# Swapping side chains on a minibinder for a fungal deaminase

The target is a CMP/dCMP-type deaminase domain-containing protein from Teratosphaeriaceae.

Target sequence: MATLNVFPKRPPHPTAAQSETAIEACLVIQRRGVENGKQPFAAVLVASDNETILLSHSNIDHVNHAESCLARLAARHYSQAFLWQCTLYTTWEPCAMCTATCYWANIGRIMYAASEEQLMQLTDRGNEENMTLALPCRKVIECGQKDVEILGPLTGLDQKVIRESAEYWRKQT

Starting binder, 66 residues: MKIFFFDENMSDEEILAAIKAFYKYKIEHGQSPLNVSDLSDEEFLELIKSMGFKSVKDFLRYEFFQ

The two are predicted to dock like this:
């Protein structure tokens, strides 16, 4: 097994337009989840071409988060080497659980639009529907041996994500 | 741009077409040994039945939803 390489060279960073397209796809999935009574979170997995959306997932419940569900699904369908060249996009910064799941799935790039701090401010600290865990995703990756790349918050797109989510959280004020 | 999207509200025909396109992509990228993209709808339904699924929606849930 000396020839197995699960860390092939990752693609260039996406263009702003490619990132916007991926976050817009997340927002479509997020809206459908909200229509079905789910919290406003969604993620998509994009191939090494920075264009093809391979898989997507919305939030299911307080444990089965969009990002972790997507990462587990990705690991069932694609090899570690393939996923290292993929990008997981998500509307909000992944929590520590979700970041670790992406790490083990071998997803080589994580991109998020809005930060966990921005979510905490939107939901007014102590909102029982979303009691955020303040361990930054970058700290989780720093503890591991894989060089998973984290990009975010995405300036401009973060405000779009915040505005789209605000209606859901507004009923908490 | 190509998007593989799966929704439980899709018709059986839409689900079958989407799954075939998804597996065609996987085969083209060496990510699946099983080429289901060349199967007729009837052949594909027989395959998933032999795997123990009761319907195409059951297979969709297993493959694409947590």

All structures and binding effects here are computed estimates, and none has been tested experimentally.

## 1. Positions 5 and 25

Swap phenylalanine 5 to aspartate and tyrosine 25 to leucine, and the binder is predicted to end up much weaker. Asp5 trades packing on the target's Arg32 for a salt bridge and touches its Ile29. Tyr25 spans the target's Leu54, Tyr78 and Phe82, whereas leucine reaches only Leu54. The binder's Lys2 and Ile3 also lose hold of the target's Ile53. The starting binder remains the working design.

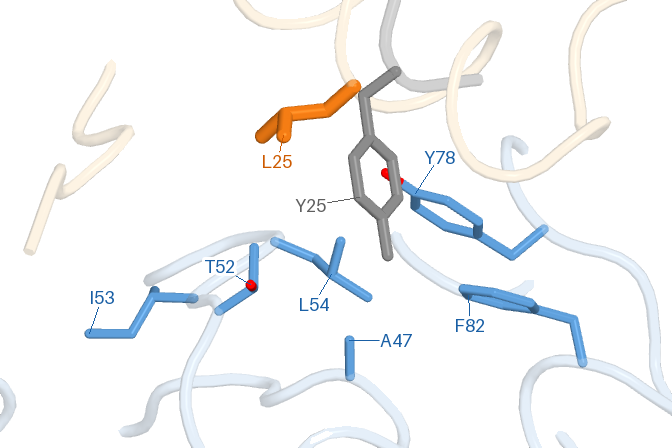
Tyrosine 25 to leucine near the target's Leu54, Tyr78 and Phe82, with the old side chain gray, the new one orange and target residues blue. Dashes in these pictures mark polar contacts in a single prediction; the text counts only contacts that most of the models share.

## 2. Positions 22, 26 and 31

Swapping phenylalanine 22 to tyrosine, lysine 26 to arginine and glutamine 31 to glutamate is expected to strengthen the complex. On the first helix, Tyr22 keeps its packing on the target's Leu55, His77 and Tyr78, and its hydroxyl allows new hydrogen bonds to the last two. Arg26 still bonds to the target's His77 backbone, though not its side chain, and Glu31 retains both bonds to the target's Ser79. The hydroxyl is a plausible contributor, but all three swaps enter the working design together.

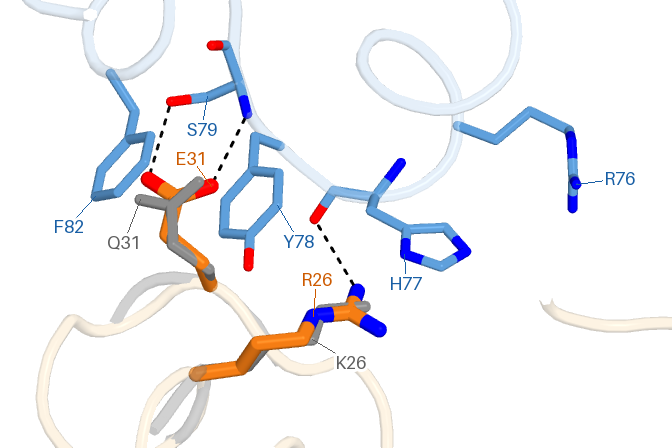
Glutamine 31 to glutamate and lysine 26 to arginine, with the target's His77, Tyr78, Ser79 and Phe82.

## 3. Positions 25, 31 and 63

If tyrosine 25 to phenylalanine, glutamate 31 to aspartate and glutamate 63 to tyrosine are tested, the design should come out far behind the working design. No reliable binding arrangement emerges. The shorter Asp31 might fall short of the target's Ser79, but there are no new contacts to check this against.

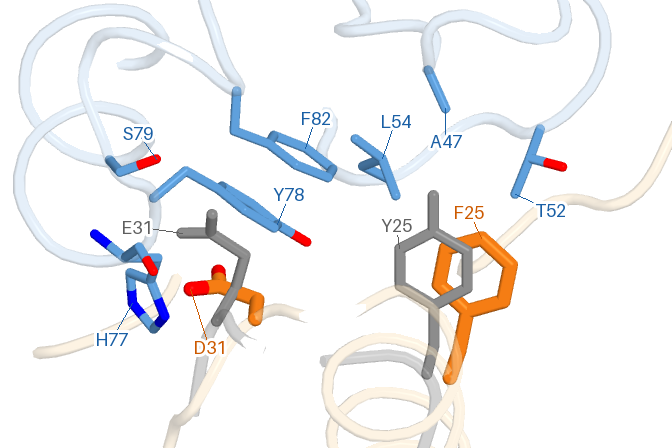
Glutamate 31 to aspartate and tyrosine 25 to phenylalanine, with the target's Leu54, Ser79 and Phe82.

## 4. Positions 3 and 62

Computed for isoleucine 3 to valine with tyrosine 62 to lysine: weaker binding. Val3 still rests on the target's Ile53, and residue 62 only grazes the target's Arg76 either way. The binder's Glu63 even gains a salt bridge to that arginine, so the contacts do not explain the decline.

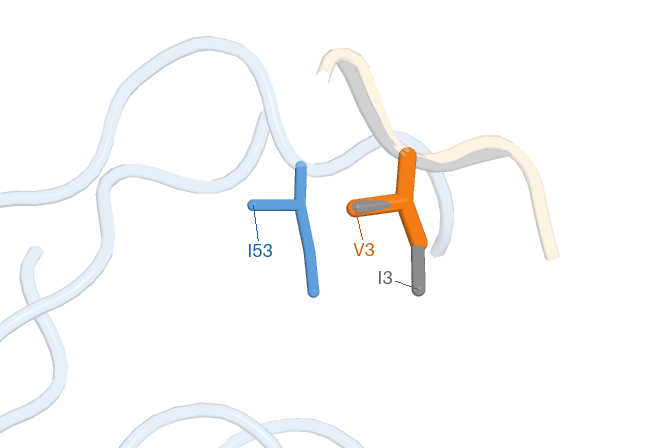
Isoleucine 3 to valine beside the target's Ile53.

## 5. Positions 5 and 65

Swap phenylalanine 5 to isoleucine and phenylalanine 65 to leucine, and the modelled binder holds about as well as the working design. Residue 5 moves from the target's Arg32 to its Ile29, a natural partner for a branched hydrocarbon. Leu65 merely brushes the target's His57 and Ile60. Neither swap is kept.

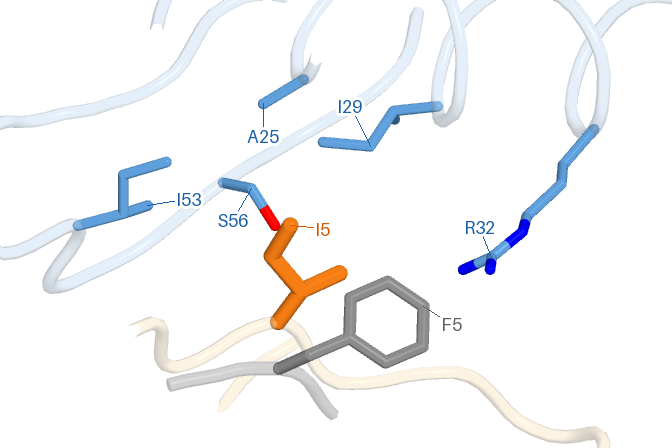
Phenylalanine 5 to isoleucine among the target's Ile29, Arg32 and Ile53.

## 6. Positions 2 and 5

Changing lysine 2 to isoleucine and phenylalanine 5 to glutamate is expected to weaken the complex greatly. Residue 2 loses its packing on the target's Thr52 and its backbone hydrogen bond to Ile53 on the target's strand. Glu5 forms a salt bridge with the target's Arg32. As in design 1, that charge pair accompanies a loosened N-terminus and seems poor compensation.

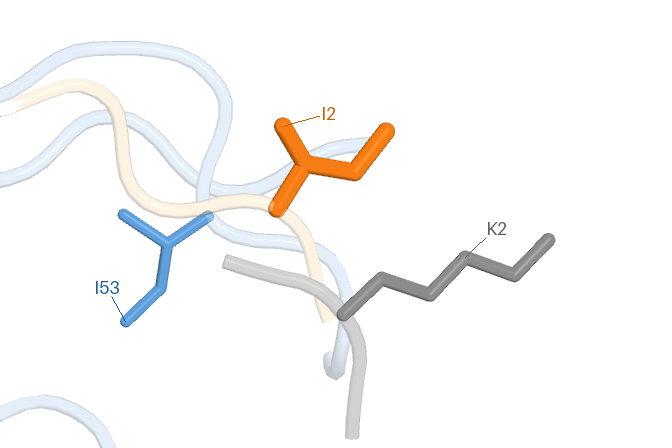
Lysine 2 to isoleucine by the target's Ile53, with the old binder laid onto the new pose.

## 7. Positions 5, 22 and 26

With phenylalanine 5 to isoleucine, tyrosine 22 to phenylalanine and arginine 26 to lysine, the design should come out behind the working design. Ile5 lies against the target's Ile29 and Ile53. Lys26 regains a bond to the target's His77 side chain, but Phe22 cannot make tyrosine's two hydrogen bonds. Since design 5 tolerates Ile5, the two reversions are the likelier cause.

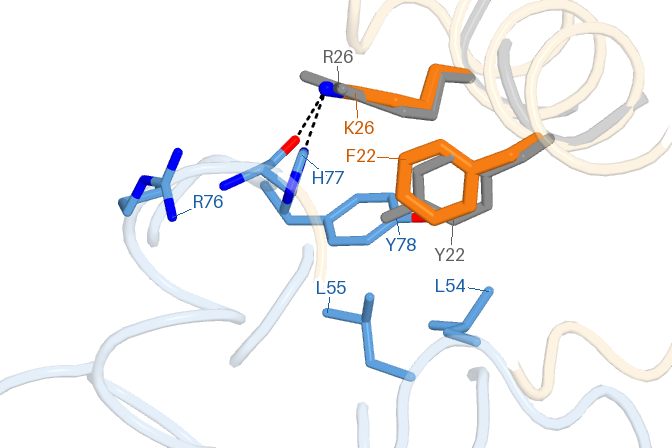
Tyrosine 22 to phenylalanine and arginine 26 to lysine, with the target's Leu55, His77 and Tyr78.

## 8. Positions 22 and 66

Computed for tyrosine 22 to tryptophan with glutamine 66 to leucine: reduced affinity. Trp22 keeps the packing and the bond to the target's Tyr78, but bonds to the target's Leu54 backbone instead of His77. The binder's Phe64 also leaves that histidine, perhaps because the larger ring disturbs their shared patch. Residue 66 makes only glancing contact before and after.

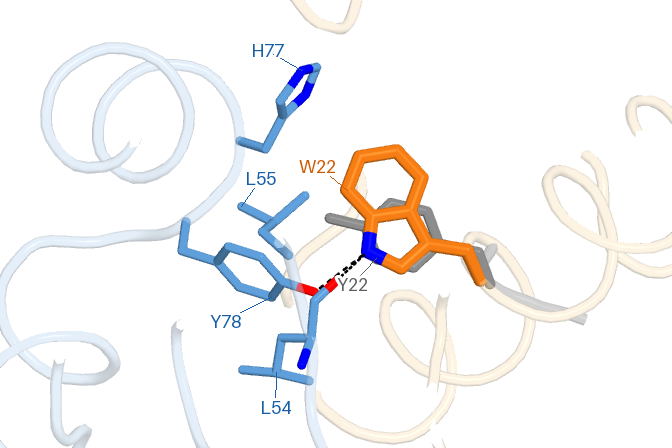
Tyrosine 22 to tryptophan among the target's Leu54, Leu55, His77 and Tyr78.

## 9. Positions 22, 26 and 66

Swap tyrosine 22 to valine, arginine 26 to leucine and glutamine 66 to glutamate, and the predicted binding ends up far weaker. The model finds no convincing placement. Valine and leucine cannot supply the side-chain hydrogen bonds that Tyr22 and Arg26 make around the target's His77 and Tyr78, which may leave the first helix unanchored.

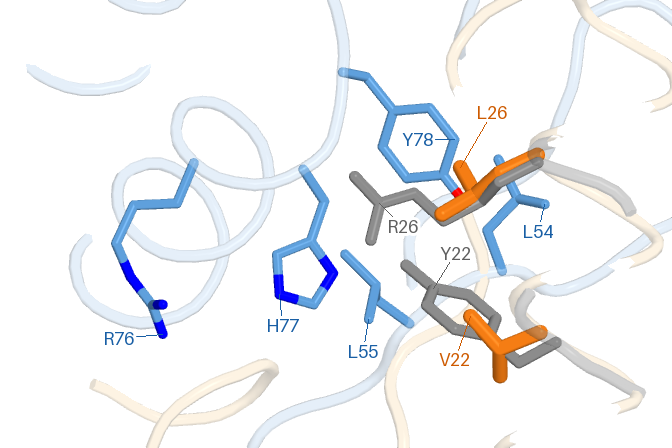
Tyrosine 22 to valine and arginine 26 to leucine near the target's His77 and Tyr78, with the variant laid onto the earlier design's pose.

## 10. Positions 5 and 63

Swapping phenylalanine 5 to leucine and glutamate 63 to proline is expected to weaken the complex sharply. Leu5 leaves the target's Arg32 for its Ile53. Pro63 touches the target's Arg76 but loses the backbone bonds to Arg76 and His77. The binder shifts, and its Phe64 comes off the target's Leu55. Proline lacks a backbone NH and may distort the third helix.

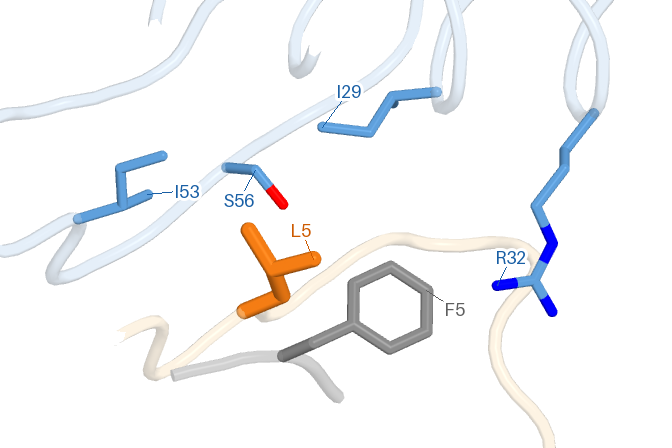
Phenylalanine 5 to leucine, with the target's Ile29, Arg32 and Ile53.

## 11. Positions 25, 31 and 62

If tyrosine 25 to tryptophan, glutamate 31 to glutamine and tyrosine 62 to tryptophan are tested, the design should trail the working design. Trp25 adds the target's Ala47 and Thr52 to its contacts, but the binder's His29 loses the target's Phe82, possibly through crowding. Gln31 keeps the bonds to the target's Ser79, and Trp62 stays peripheral. A broader footprint need not mean a better fit.

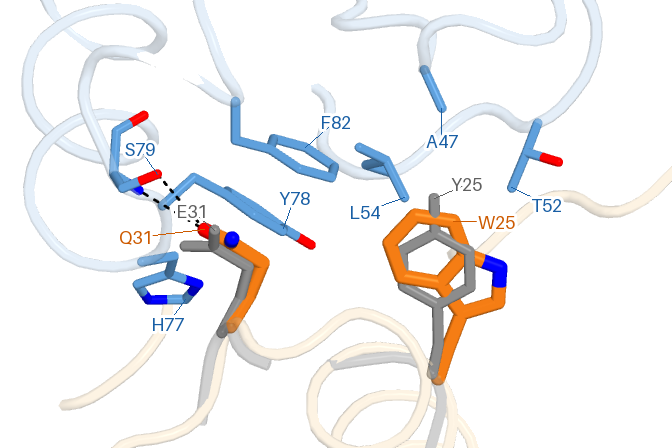
Glutamate 31 to glutamine and tyrosine 25 to tryptophan, with the target's Ala47, Thr52, Leu54, Ser79 and Phe82.

## 12. Positions 2, 4 and 64

Computed for lysine 2 to arginine, phenylalanine 4 to tyrosine and phenylalanine 64 to leucine: much weaker binding. Arg2 keeps its backbone bond but leaves the target's Thr52, while Tyr4 reproduces phenylalanine's contacts. Leu64 abandons the target's Leu55 and His77 for Leu73, suggesting that a flat ring covers this patch better.

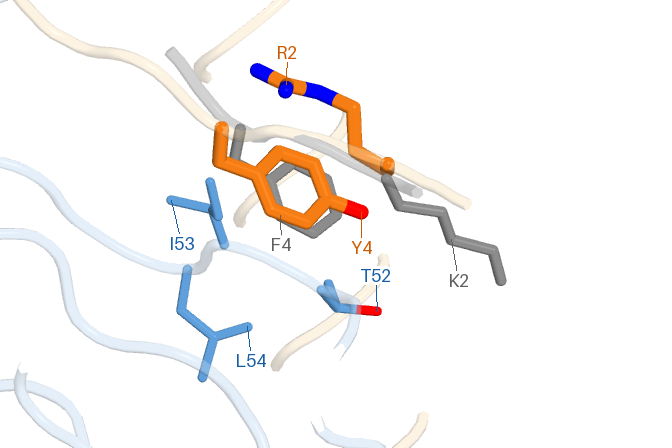
Phenylalanine 4 to tyrosine and lysine 2 to arginine along the target's Thr52, Ile53 and Leu54.

## 13. Positions 22, 63 and 64

Swap tyrosine 22 to glutamine, glutamate 63 to tyrosine and phenylalanine 64 to tyrosine, and the binder is predicted to be far weaker. It has no dependable docked structure. All three original residues contact the target's His77, so the blame cannot be divided. Glutamine can form hydrogen bonds but offers no ring for packing.

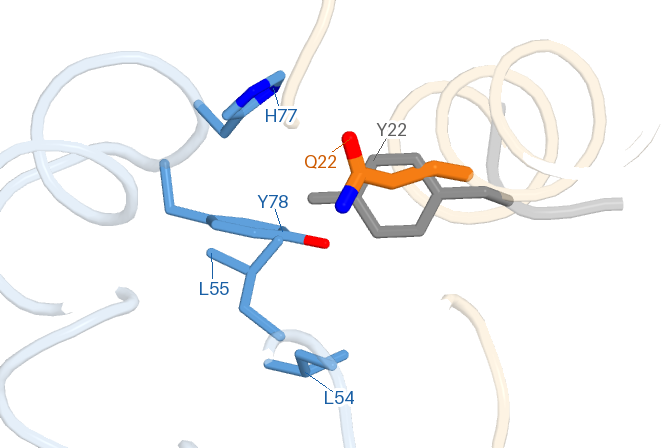
Tyrosine 22 to glutamine near the target's Leu55, His77 and Tyr78.

## 14. Positions 3 and 22

Changing isoleucine 3 to valine and tyrosine 22 to phenylalanine is expected to weaken the complex. Both keep their packing partners, but residue 22 again loses its hydrogen bonds to the target's His77 and Tyr78. This fits a useful hydroxyl, although Val3 also appears in design 4 and may share the cost.

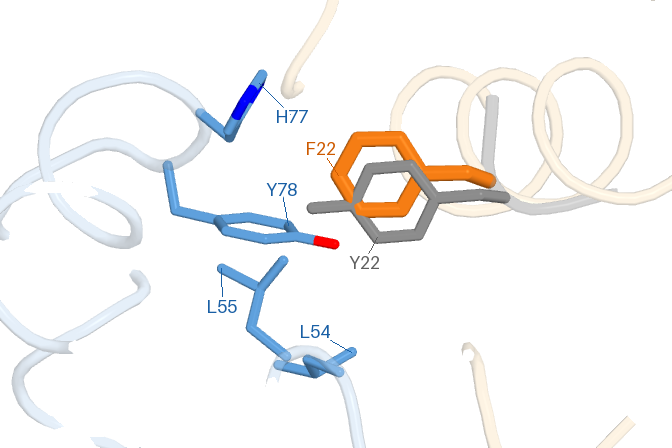
Tyrosine 22 to phenylalanine beside the target's Leu55, His77 and Tyr78.

## 15. Positions 5, 18 and 44

With phenylalanine 5 to isoleucine, alanine 18 to leucine and phenylalanine 44 to leucine, the design should come out ahead of the working design. Ile5 settles against the target's Ile29 and Ile53, and the binder's Asp7 now packs on the target's Arg32. Neither leucine steadily touches the target. Ile5 brings no clear gain in design 5, so they may help through the binder's own fold. All three are carried forward.

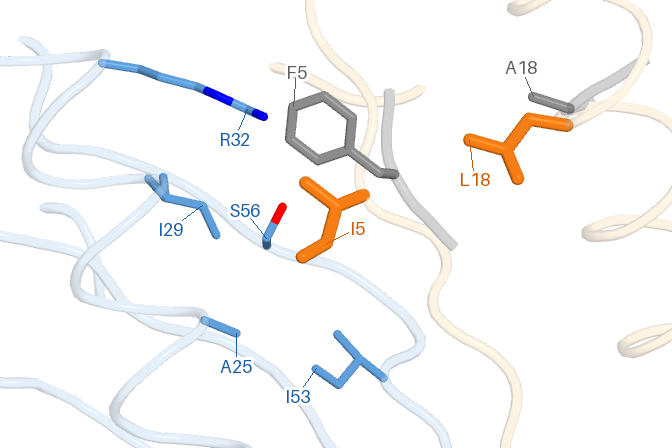
Phenylalanine 5 to isoleucine and alanine 18 to leucine, with the target's Ile29, Arg32 and Ile53.

## 16. Positions 1 and 27

Computed for methionine 1 to glycine with isoleucine 27 to valine: tighter binding. Met1 only skims the target's Glu51, whereas Gly1 bonds to it through the backbone, perhaps helped by glycine's flexibility. Residue 27 makes no lasting target contact, though an indirect effect is possible. Both swaps join the working design.

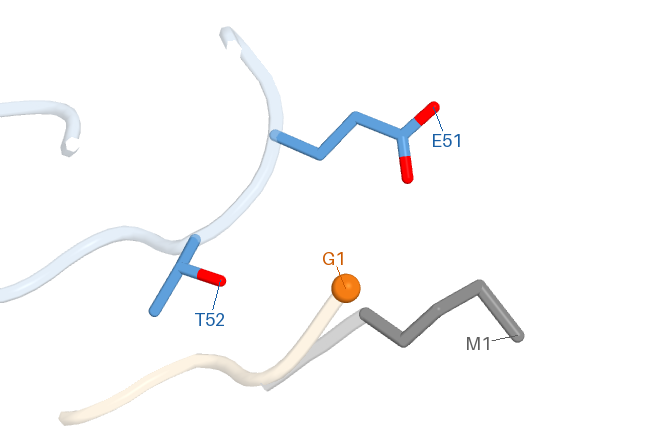
Methionine 1 to glycine by the target's Glu51 and Thr52.

## 17. Positions 3, 7 and 31

Swap isoleucine 3 to leucine, aspartate 7 to tryptophan and glutamate 31 to methionine, and the modelled binder ends up much weaker. Its placement is too uncertain to read contacts from. Trp7 cannot form the salt bridge to the target's Arg32, and Met31 is a poor hydrogen-bond partner for the target's Ser79, so either loss could matter.

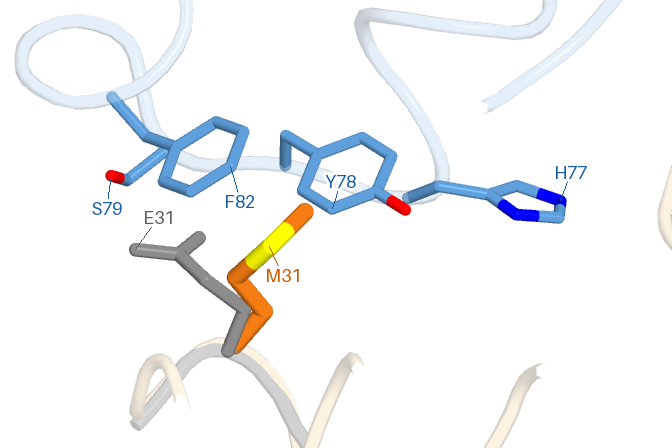
Glutamate 31 to methionine near the target's Tyr78, Ser79 and Phe82, with the variant laid onto the earlier design's pose.

## 18. Positions 16 and 65

Changing leucine 16 to tyrosine and phenylalanine 65 to leucine is expected to leave the complex about as strong. Residue 16 has no steady target contact, and residue 65 only grazes the target's His57 and a neighboring side chain either way. Both sites appear tolerant, and the working design stands.

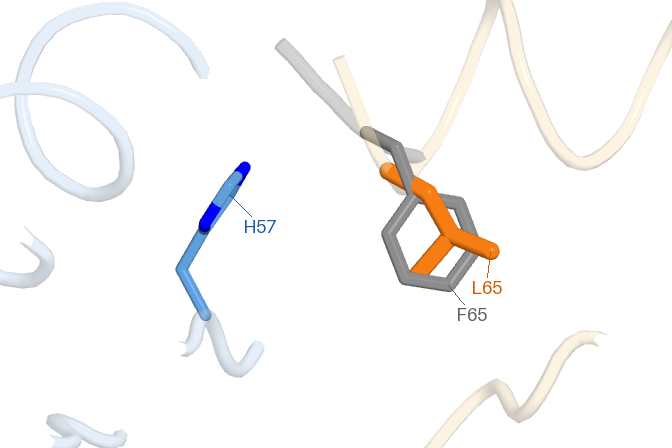
Phenylalanine 65 to leucine near the target's His57.

## What the predictions favor

The best overall is design 16, which combines the swaps of designs 2, 15 and 16. It has a confidently modelled interface and is predicted to bind far better than the starting binder.

Final sequence: GKIFIFDENMSDEEILALIKAYYKYRVEHGESPLNVSDLSDEELLELIKSMGFKSVKDFLRYEFFQ

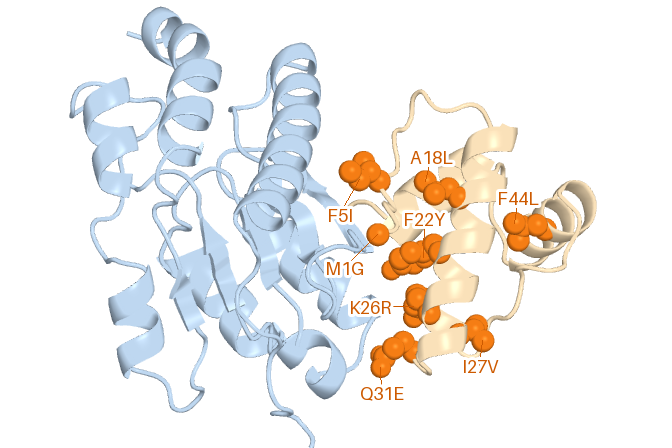
The final complex, with the target pale blue, the binder pale orange and side chains that differ from the start as orange spheres.

Along the target's strand, the predictions favor backbone bonds from binder residues 2 and 4 to Ile53, and from Gly1 to the adjoining Glu51. The binder's Ile3, Phe4 and Ile5 supply nonpolar cover, while its Asp7 pairs with the target's Arg32. Designs with an acid at position 5 fare poorly despite the extra salt bridge.

Around the target's Leu55, His77 and Tyr78, they favor a ring that also forms hydrogen bonds, Tyr22, supported by a long donor at 26 and phenylalanine at 64. The target's Leu54 and Phe82 suit tyrosine at binder position 25, and its Ser79 suits a long polar acceptor such as Glu31.

Most swaps are tested in groups, so individual verdicts are tentative. The predictions argue against replacing Tyr22 or Tyr25 with either smaller or bulkier side chains, removing the polar ends of residues 7, 26 and 31, and placing proline or tyrosine at 63. Positions 16 and 65 appear to leave more freedom.